Shaping a minibinder for a fungal AMP-dependent ligase

A tryptophan on a short helix near the start of the target chain is the landmark of this site. Around it lie a hydrophobic surface and, from the chain's other end, an exposed strand. The target is an AMP-dependent synthetase/ligase domain-containing protein from Sordariomycetes, and the binder is an 87-residue miniprotein.

Target sequence: MANEHHARVAKWQGDLLPNIIDRLARDLPDAVYGEWPVLPTSYDAGFYTVTYAQLANAVNGLAWWLIDRVGRPSVPTADTEVLAYMGPNDVRLTALMFAAAKTGYVVFLPSPRNSAAAHQALFETLRCRLLATPDPVPAPAVAALEVVKPRHLAVPGVEELLHKDYPPYVSDKVFEKARWDPLVIV

Starting binder: MDDETIELRRRAGGVRVERNESTGQPIIVLGMALSDEMRDALRALEAEVDPDHRLRVRPPDRPVRFLEALIALARRLARRRFRRRRR

Backbone model:
Amino acid sequence: MANEHHARVAKWQGDLLPNIIDRLARDLPDAVYGEWPVLPTSYDAGFYTVTYAQLANAVNGLAWWLIDRVGRPSVPTADTEVLAYMGPNDVRLTALMFAAAKTGYVVFLPSPRNSAAAHQALFETLRCRLLATPDPVPAPAVAALEVVKPRHLAVPGVEELLHKDYPPYVSDKVFEKARWDPLVIV
Amino acid sequence: MDDETIELRRRAGGVRVERNESTGQPIIVLGMALSDEMRDALRALEAEVDPDHRLRVRPPDRPVRFLEALIALARRLARRRFRRRRR
Repeated sequence: MANEHHARVAKWQGDLLPNIIDRLARDLPDAVYGEWPVLPTSYDAGFYTVTYAQLANAVNGLAWWLIDRVGRPSVPTADTEVLAYMGPNDVRLTALMFAAAKTGYVVFLPSPRNSAAAHQALFETLRCRLLATPDPVPAPAVAALEVVKPRHLAVPGVEELLHKDYPPYVSDKVFEKARWDPLVIV
Repeated sequence: MDDETIELRRRAGGVRVERNESTGQPIIVLGMALSDEMRDALRALEAEVDPDHRLRVRPPDRPVRFLEALIALARRLARRRFRRRRR
């Protein structure tokens, strides 16, 4: 109903985007967040759908994976630690943005068309020491890895994130303190 | 100049634009909370949101991942504010 939709959008005021995802996953777990192509370079194999419950679960999995791999950063008042991500068009980009937000990181999405010099300058400007990719490493990410030489993290596969159950990762961020924190850098 | 730009971004809410001097390209930062401008844009799209809470973006008949739509809207809004300030 239009009234129910308007009420839900109004409730997004005064809340953090990761919290909105968790609320939708609780209240409307089977509602479809969106869909992605099965193949990263083609629509020939069709699309898979992801519900809010599935997205929230994938976010939890990536949050615990991130803490396990690199730990929780100190949350400085002026700086949020940057996690670069380069990967294909699948659900992991979206889930990692929310997982990073929950754990004290911000995702940076470097352009795959950047020159080596642009990668080097952007990673330096952002003080970014971490680059996450799928396994195998996508071709555009190889150049960034070779030039920047960041710490490399291999993100779990889509099938694992969509089919394994993960414990919730609860962020302690509150709106009044975190409203200006970055969610994603592009 | 940088202080004025920072103040304008704070007033606009959760979208910031910074220029990378080495590349000449803007760095766009989307914040954790929706700005008033982003909320108004989402409300304007509500009639095109299906019962599964998907936003419609181009092409309009495919499910739309709303975070990706927010990023696209943030880029559009940041470009308008950035260009007006520059002339």

Every structure and outcome here is computed, and none has been tested in the lab. The starting binder pairs a strand with the target's, runs a loop past target Trp12 and lays a helix across the hydrophobic surface. Each trial makes changes to the best binder so far, called the reference.

What does Ile28→Val/Arg62→Asp do? Binder Ile28, in the pairing strand, lies against target Val186 and shares a backbone hydrogen bond with it. Arg62, in a loop, has no lasting contact.

Prediction: The modelled interface improves, and this becomes the reference. The pose shifts, Val28 keeps the backbone bond, and Asp62 hydrogen-bonds to target Tyr52. A carboxylate is a good partner for a tyrosine hydroxyl, though either change could be responsible.

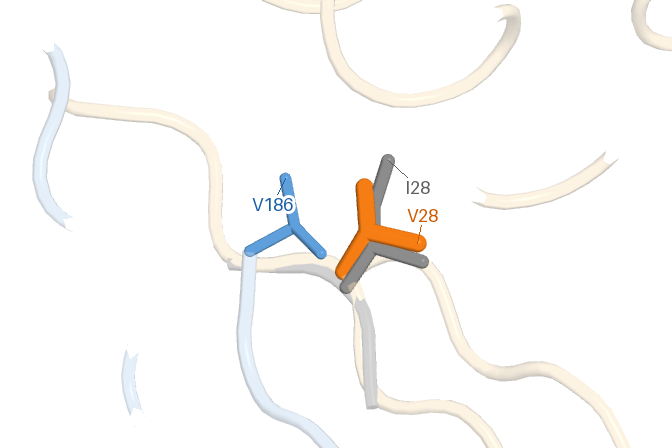
Ile28→Val beside target Val186, with the old side chain gray, the new one orange and target residues blue. Only one of the repeated predictions is pictured each time, with dashes for its possible hydrogen bonds; the description keeps to bonds found in a majority of the models.

How does Leu30→Ile/Asp61→Glu fare? Binder Leu30 pairs through its backbone with target Leu183 and Val184, while Asp61, in a loop, only grazes target Trp12.

Prediction: This is a better predicted binder, and both changes stay. Ile30 preserves the pairing. Glu61 forms a salt bridge with target Arg8 and a backbone bond with Val9, so its extra reach may help.

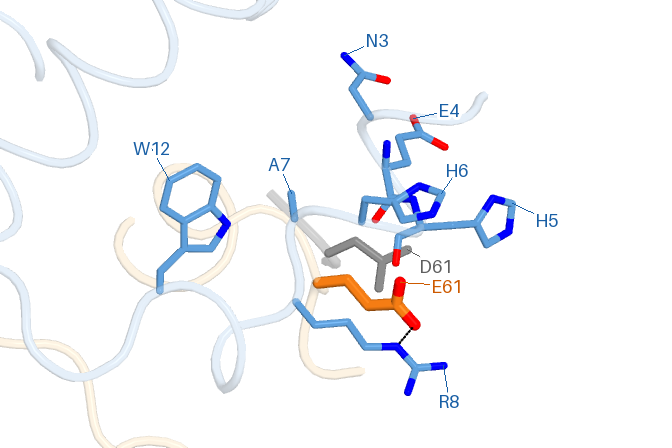
Asp61→Glu near target His5, Arg8 and Trp12.

What about Pro63→Tyr/Phe66→Asn/Arg81→Asn? All sit in the binder's second helix, where Pro63 rests against target Trp12 and Ile20. The other two have no steady partner.

Prediction: The interface deteriorates sharply in the model, so the reference stands. None of the new residues holds a contact, and binder Asp62 loses target Tyr52. Compact proline may fit the start of this helix where tyrosine cannot.

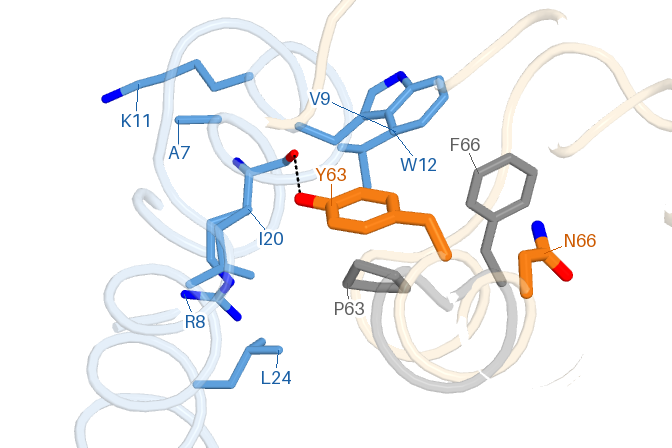
Pro63→Tyr/Phe66→Asn around target Val9, Trp12 and Ile20.

Does Ala12→Asp/Glu61→Trp matter? Binder Ala12, in the first strand, brushes target Arg179 and Trp180. Glu61 holds target Arg8 and Val9.

Prediction: By the model, binding is far less likely, and the changes are dropped. Asp12 meets target Trp180, but Trp61 gives up the salt bridge and backbone bond for glancing contacts, a plausible cost.

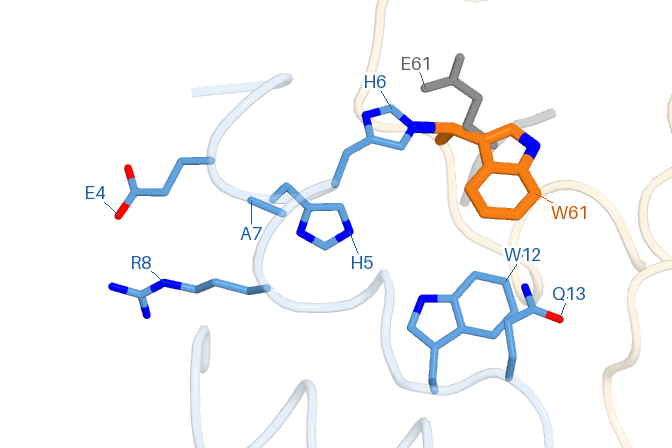
Glu61→Trp near target His5, Arg8 and Trp12.

And Ile30→Val/Glu61→Tyr? Binder Ile30 pairs with the target strand and leans on its Val184, while Glu61 engages target Arg8 and Val9.

Prediction: A much poorer predicted binder results and is set aside. Val30 keeps the strand contacts, whereas Tyr61 finds no steady partner. Aromatic bulk at 61 now looks like the common problem.

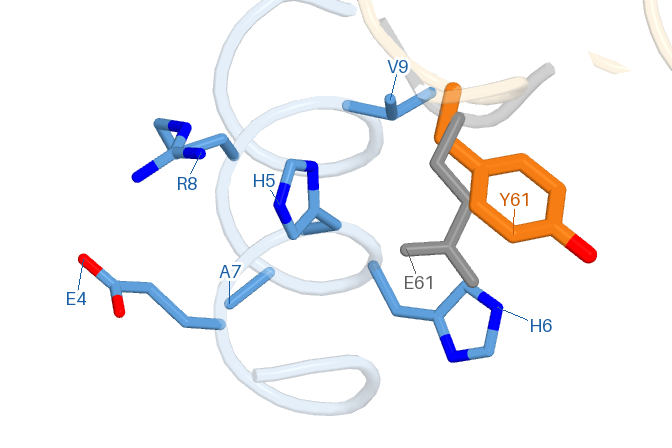
Glu61→Tyr beside target His5, Arg8 and Val9.

What comes of Ile6→Phe/Met32→Gln/Ala78→Val? Binder Met32, in the loop after the pairing strand, nestles among target residues including Pro18, Ala101, Lys173 and Leu183. Ile6 and Ala78 make no steady contact.

Prediction: The design is more likely to bind, by the model, and takes over as reference. Gln32 keeps methionine's backbone bonds to target Leu17 and Asp181 and adds a hydrogen bond to the backbone of Pro182, which suits an amide. Phe6 reaches target Arg127 and Val78 meets Val186, so the credit cannot be divided.

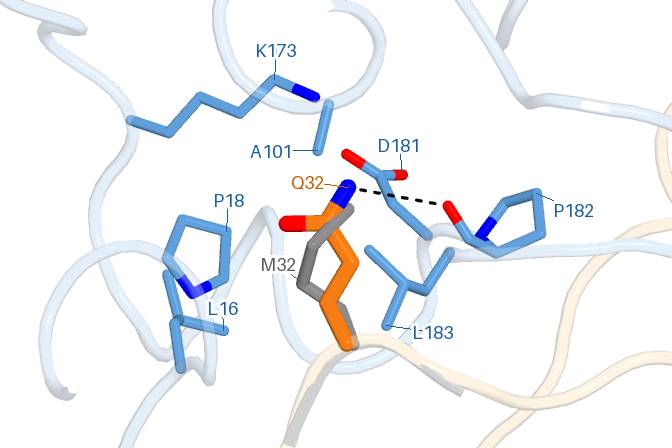
Met32→Gln among target Pro18, Asp181, Pro182 and Leu183.

How about Gln25→Glu/Gly31→Lys/Glu68→Asp? In the binder's pairing strand, Gln25 skims target Asn114 and Leu122, and Gly31 sits close to target Asp181 through Leu183. Glu68, in the second helix, hydrogen-bonds to target Tyr33 and Thr94.

Prediction: The modelled interface deteriorates badly, and nothing is kept. Glu25 still skims target Leu122, Asp68 retains only Tyr33, and Lys31 presses on Trp180. Binder Leu34 loses its backbone bond to target Gly14. A long side chain replacing glycine may crowd the strand's end.

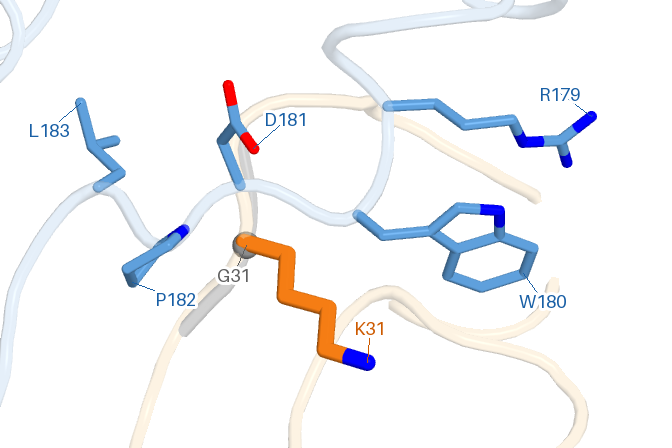
Gly31→Lys beside target Trp180, Asp181 and Pro182.

What happens with Leu34→Asn/Asp62→Gln/Val64→Trp? Binder Leu34, in a loop, fits against target Trp12, Leu17 and Ile20. Asp62 bonds to target Tyr52, and helical Val64 touches target Ile21 and Tyr33.

Prediction: Binding is far less likely in the model, so the reference holds. Asn34 bonds to the backbone of target Trp12 but loses Leu17, and Gln62 loses Tyr52. Trp64 spreads over more of the target, apparently without making up for a polar residue in a greasy spot or the missing bond.

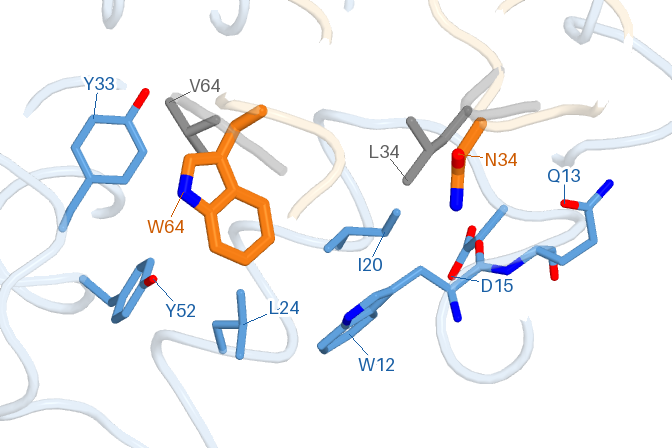
Leu34→Asn/Val64→Trp among target Trp12, Ile20, Tyr33 and Tyr52.

Where does Gly31→Lys/Val64→Ile lead? Binder Gly31 lies lightly along the target's strand, and Val64 meets target Ile21 and Tyr33.

Prediction: This much poorer predicted binder is discarded. Ile64 keeps valine's partners and adds target Phe98, while Lys31 again meets Trp180. Lysine is the likelier culprit, having appeared in both setbacks at 31, though it is not tested alone.

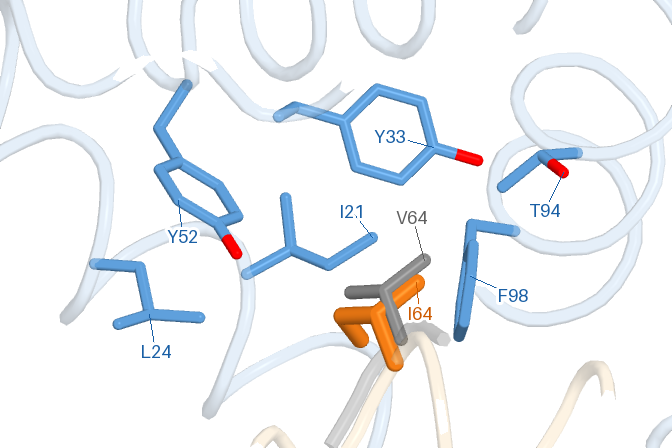
Val64→Ile near target Ile21, Tyr33 and Phe98.

What is the effect of Leu34→Arg/Arg75→Lys? Binder Leu34 occupies the patch beside target Trp12 and makes backbone bonds to target Gly14 and Asp15. Arg75, in the second helix, lies against target Val186.

Prediction: The modelled interface deteriorates, and the reference stays. Both new side chains make only faint contact, and the backbone bonds at 34 vanish. A charged group probably suits that hydrophobic patch poorly.

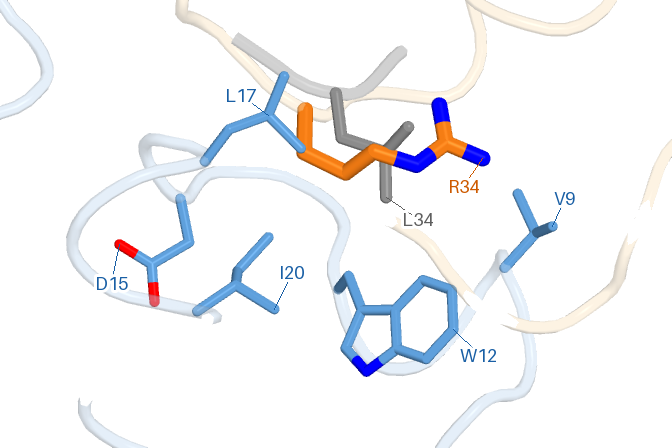
Leu34→Arg near target Trp12, Leu17 and Ile20.

How does Asp3→Tyr/Glu61→Thr compare? Binder Asp3 has no steady target contact, and in this comparison Glu61 only brushes target His5 and Val9.

Prediction: The predicted binder is about as good as before, and the reference is retained. Tyr3 finds no partner, and Thr61 rests against target Arg8. The salt bridge therefore seems dispensable, with a small polar residue tolerated where aromatics fare badly.

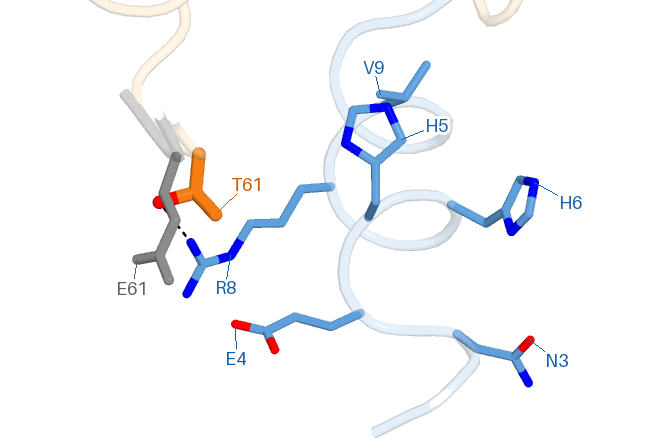
Glu61→Thr beside target His5, Arg8 and Val9.

What follows from Leu34→Ile/Arg75→Pro? Binder Leu34 contacts target Trp12, Leu17 and Ile20, and Arg75 contacts target Val186.

Prediction: The design is far less likely to bind, by the model, and is dropped. It settles into no reliable pose, so contacts cannot explain the result. Proline within a helix could disrupt the fold, and isoleucine's branching may also fit poorly.

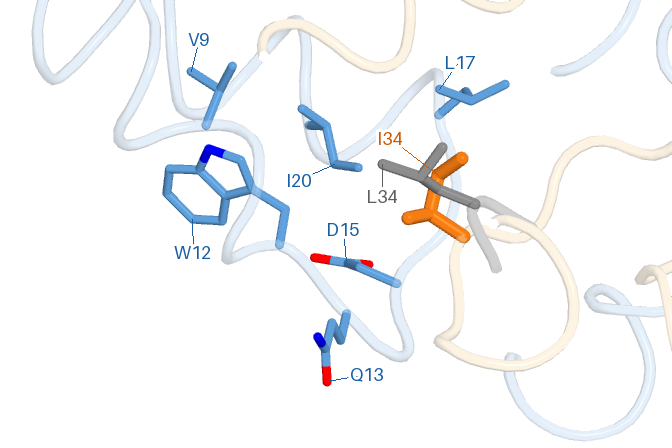
Leu34→Ile near target Trp12, Leu17 and Ile20.

What does Pro26→Val/Ser35→Asp bring? Binder Pro26, in the pairing strand, grazes target Val186. Ser35, in the loop, has no lasting contact.

Prediction: The modelled interface improves, giving a new reference. Both new residues touch the target only lightly, but neighboring binder Gln25 now bonds to the backbone of target Ala118 and lies against Leu122. Valine favors strands more than proline does, so the benefit may be indirect.

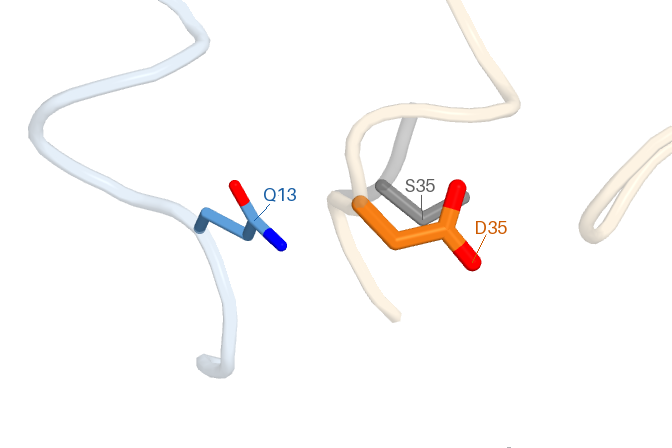
Ser35→Asp next to target Gln13.

And Ile71→Phe/Val78→Ile? Both are in the binder's second helix, where Ile71 sits on target Met97 and Val184, and Val78 just reaches target Val186.

Prediction: Here the modelled interface deteriorates steeply, and neither change survives. Ile78 meets target Val186, but Phe71 trades both its partners for Leu93. The ring may be too large for isoleucine's place.

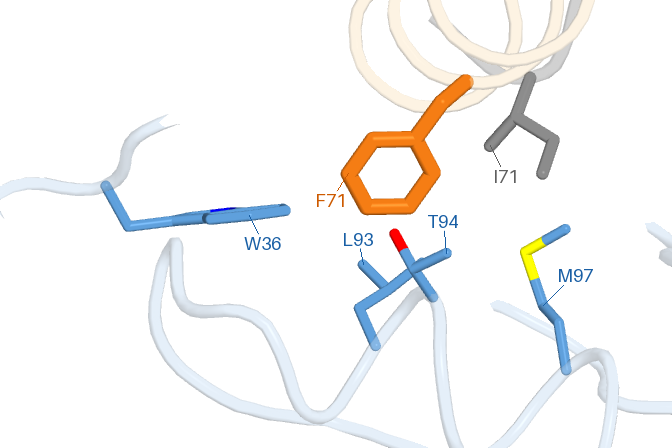
Ile71→Phe near target Leu93 and Met97, with the old binder laid onto the new pose.

How does Gln32→Asp/Pro63→Met play out? Binder Gln32 lies beside target Asp181 and bonds to the backbone of target Pro182. Pro63 rests on target Trp12 and Ile20.

Prediction: The result is a far poorer predicted binder and is not kept. The pose shifts. Asp32 gains a salt bridge to target Lys173, but loses the Pro182 bond and puts its charge near that of Asp181. Met63 leaves target Trp12 and Ile20, as tyrosine did. Either could be costly.

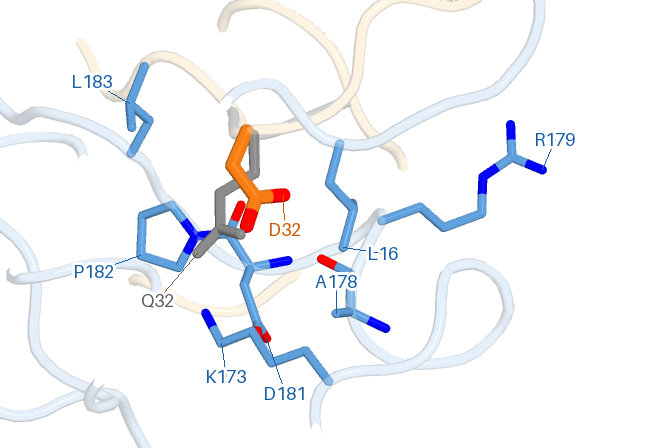
Gln32→Asp among target Lys173, Asp181 and Pro182.

Does Val15→Leu/Ile71→Val make a difference? Binder Val15, in the second strand, has no steady target contact. Ile71 touches target Met97 and Val184.

Prediction: The modelled interface is about as good, and the reference remains. Leu15 makes no lasting contact, and Val71 keeps target Met97 while losing Val184. A smaller aliphatic residue seems acceptable here.

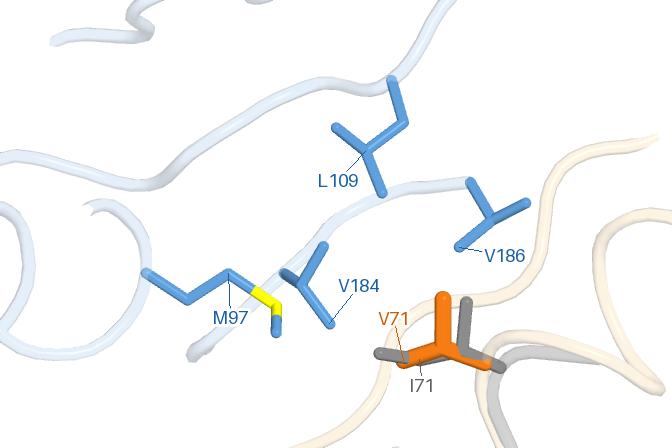
Ile71→Val near target Met97 and Val184.

What about Glu68→Asp/Phe82→Arg? In the binder's second helix, Glu68 now only skims target Tyr33 and Thr94, and Phe82 has no steady partner.

Prediction: The likelihood of binding is little changed in the model, so the reference stays. Asp68 grazes target Thr94, and Arg82 grazes Asn114. This suggests Glu68→Asp is not the main cause of the earlier setback that included it.

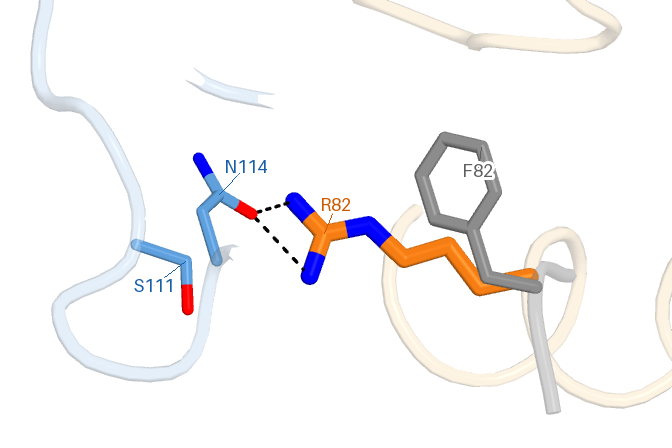
Phe82→Arg near target Ser111 and Asn114.

The best design overall is the reference set by Pro26→Val/Ser35→Asp, which also carries Ile6→Phe/Ile28→Val/Leu30→Ile/Met32→Gln/Asp61→Glu/Arg62→Asp/Ala78→Val. It is a far better predicted binder than the start, with a confidently modelled interface.

Final binder: MDDETFELRRRAGGVRVERNESTGQVIVVIGQALDDEMRDALRALEAEVDPDHRLRVRPPEDPVRFLEALIALARRLVRRRFRRRRR

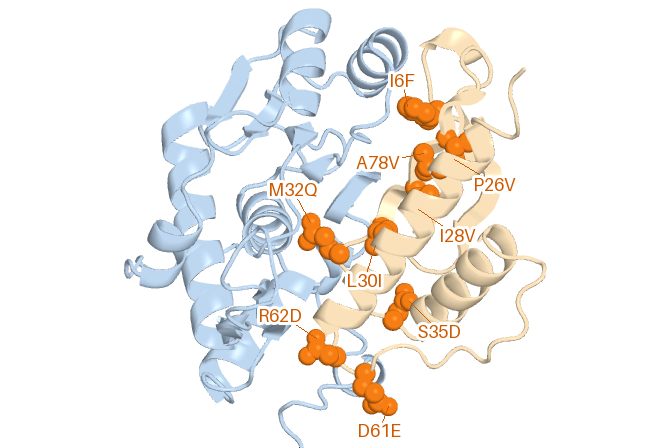
The final complex, with the target pale blue, the binder pale orange and side chains that differ from the start as orange spheres.

The predictions favor a binder whose positions 28 to 30 carry branched hydrophobic residues and pair with target Leu183 through Val186. After that strand, they favor glycine at 31, a neutral amide at 32 for the backbone of target Pro182, and leucine at 34 against target Trp12, Leu17 and Ile20. Across the site, they favor Glu or Thr at 61 near target Arg8, Asp62 for target Tyr52, and Pro63 against Trp12. Compact aliphatic residues at 64 and 71 cover target Ile21, Tyr33 and Met97.

Since the changes come in groups, the warnings are inferences. The predictions argue against aromatics at binder positions 61 and 71, lysine at 31, an acid at 32 beside target Asp181, replacing Leu34 or Pro63, and proline in the middle of the second helix.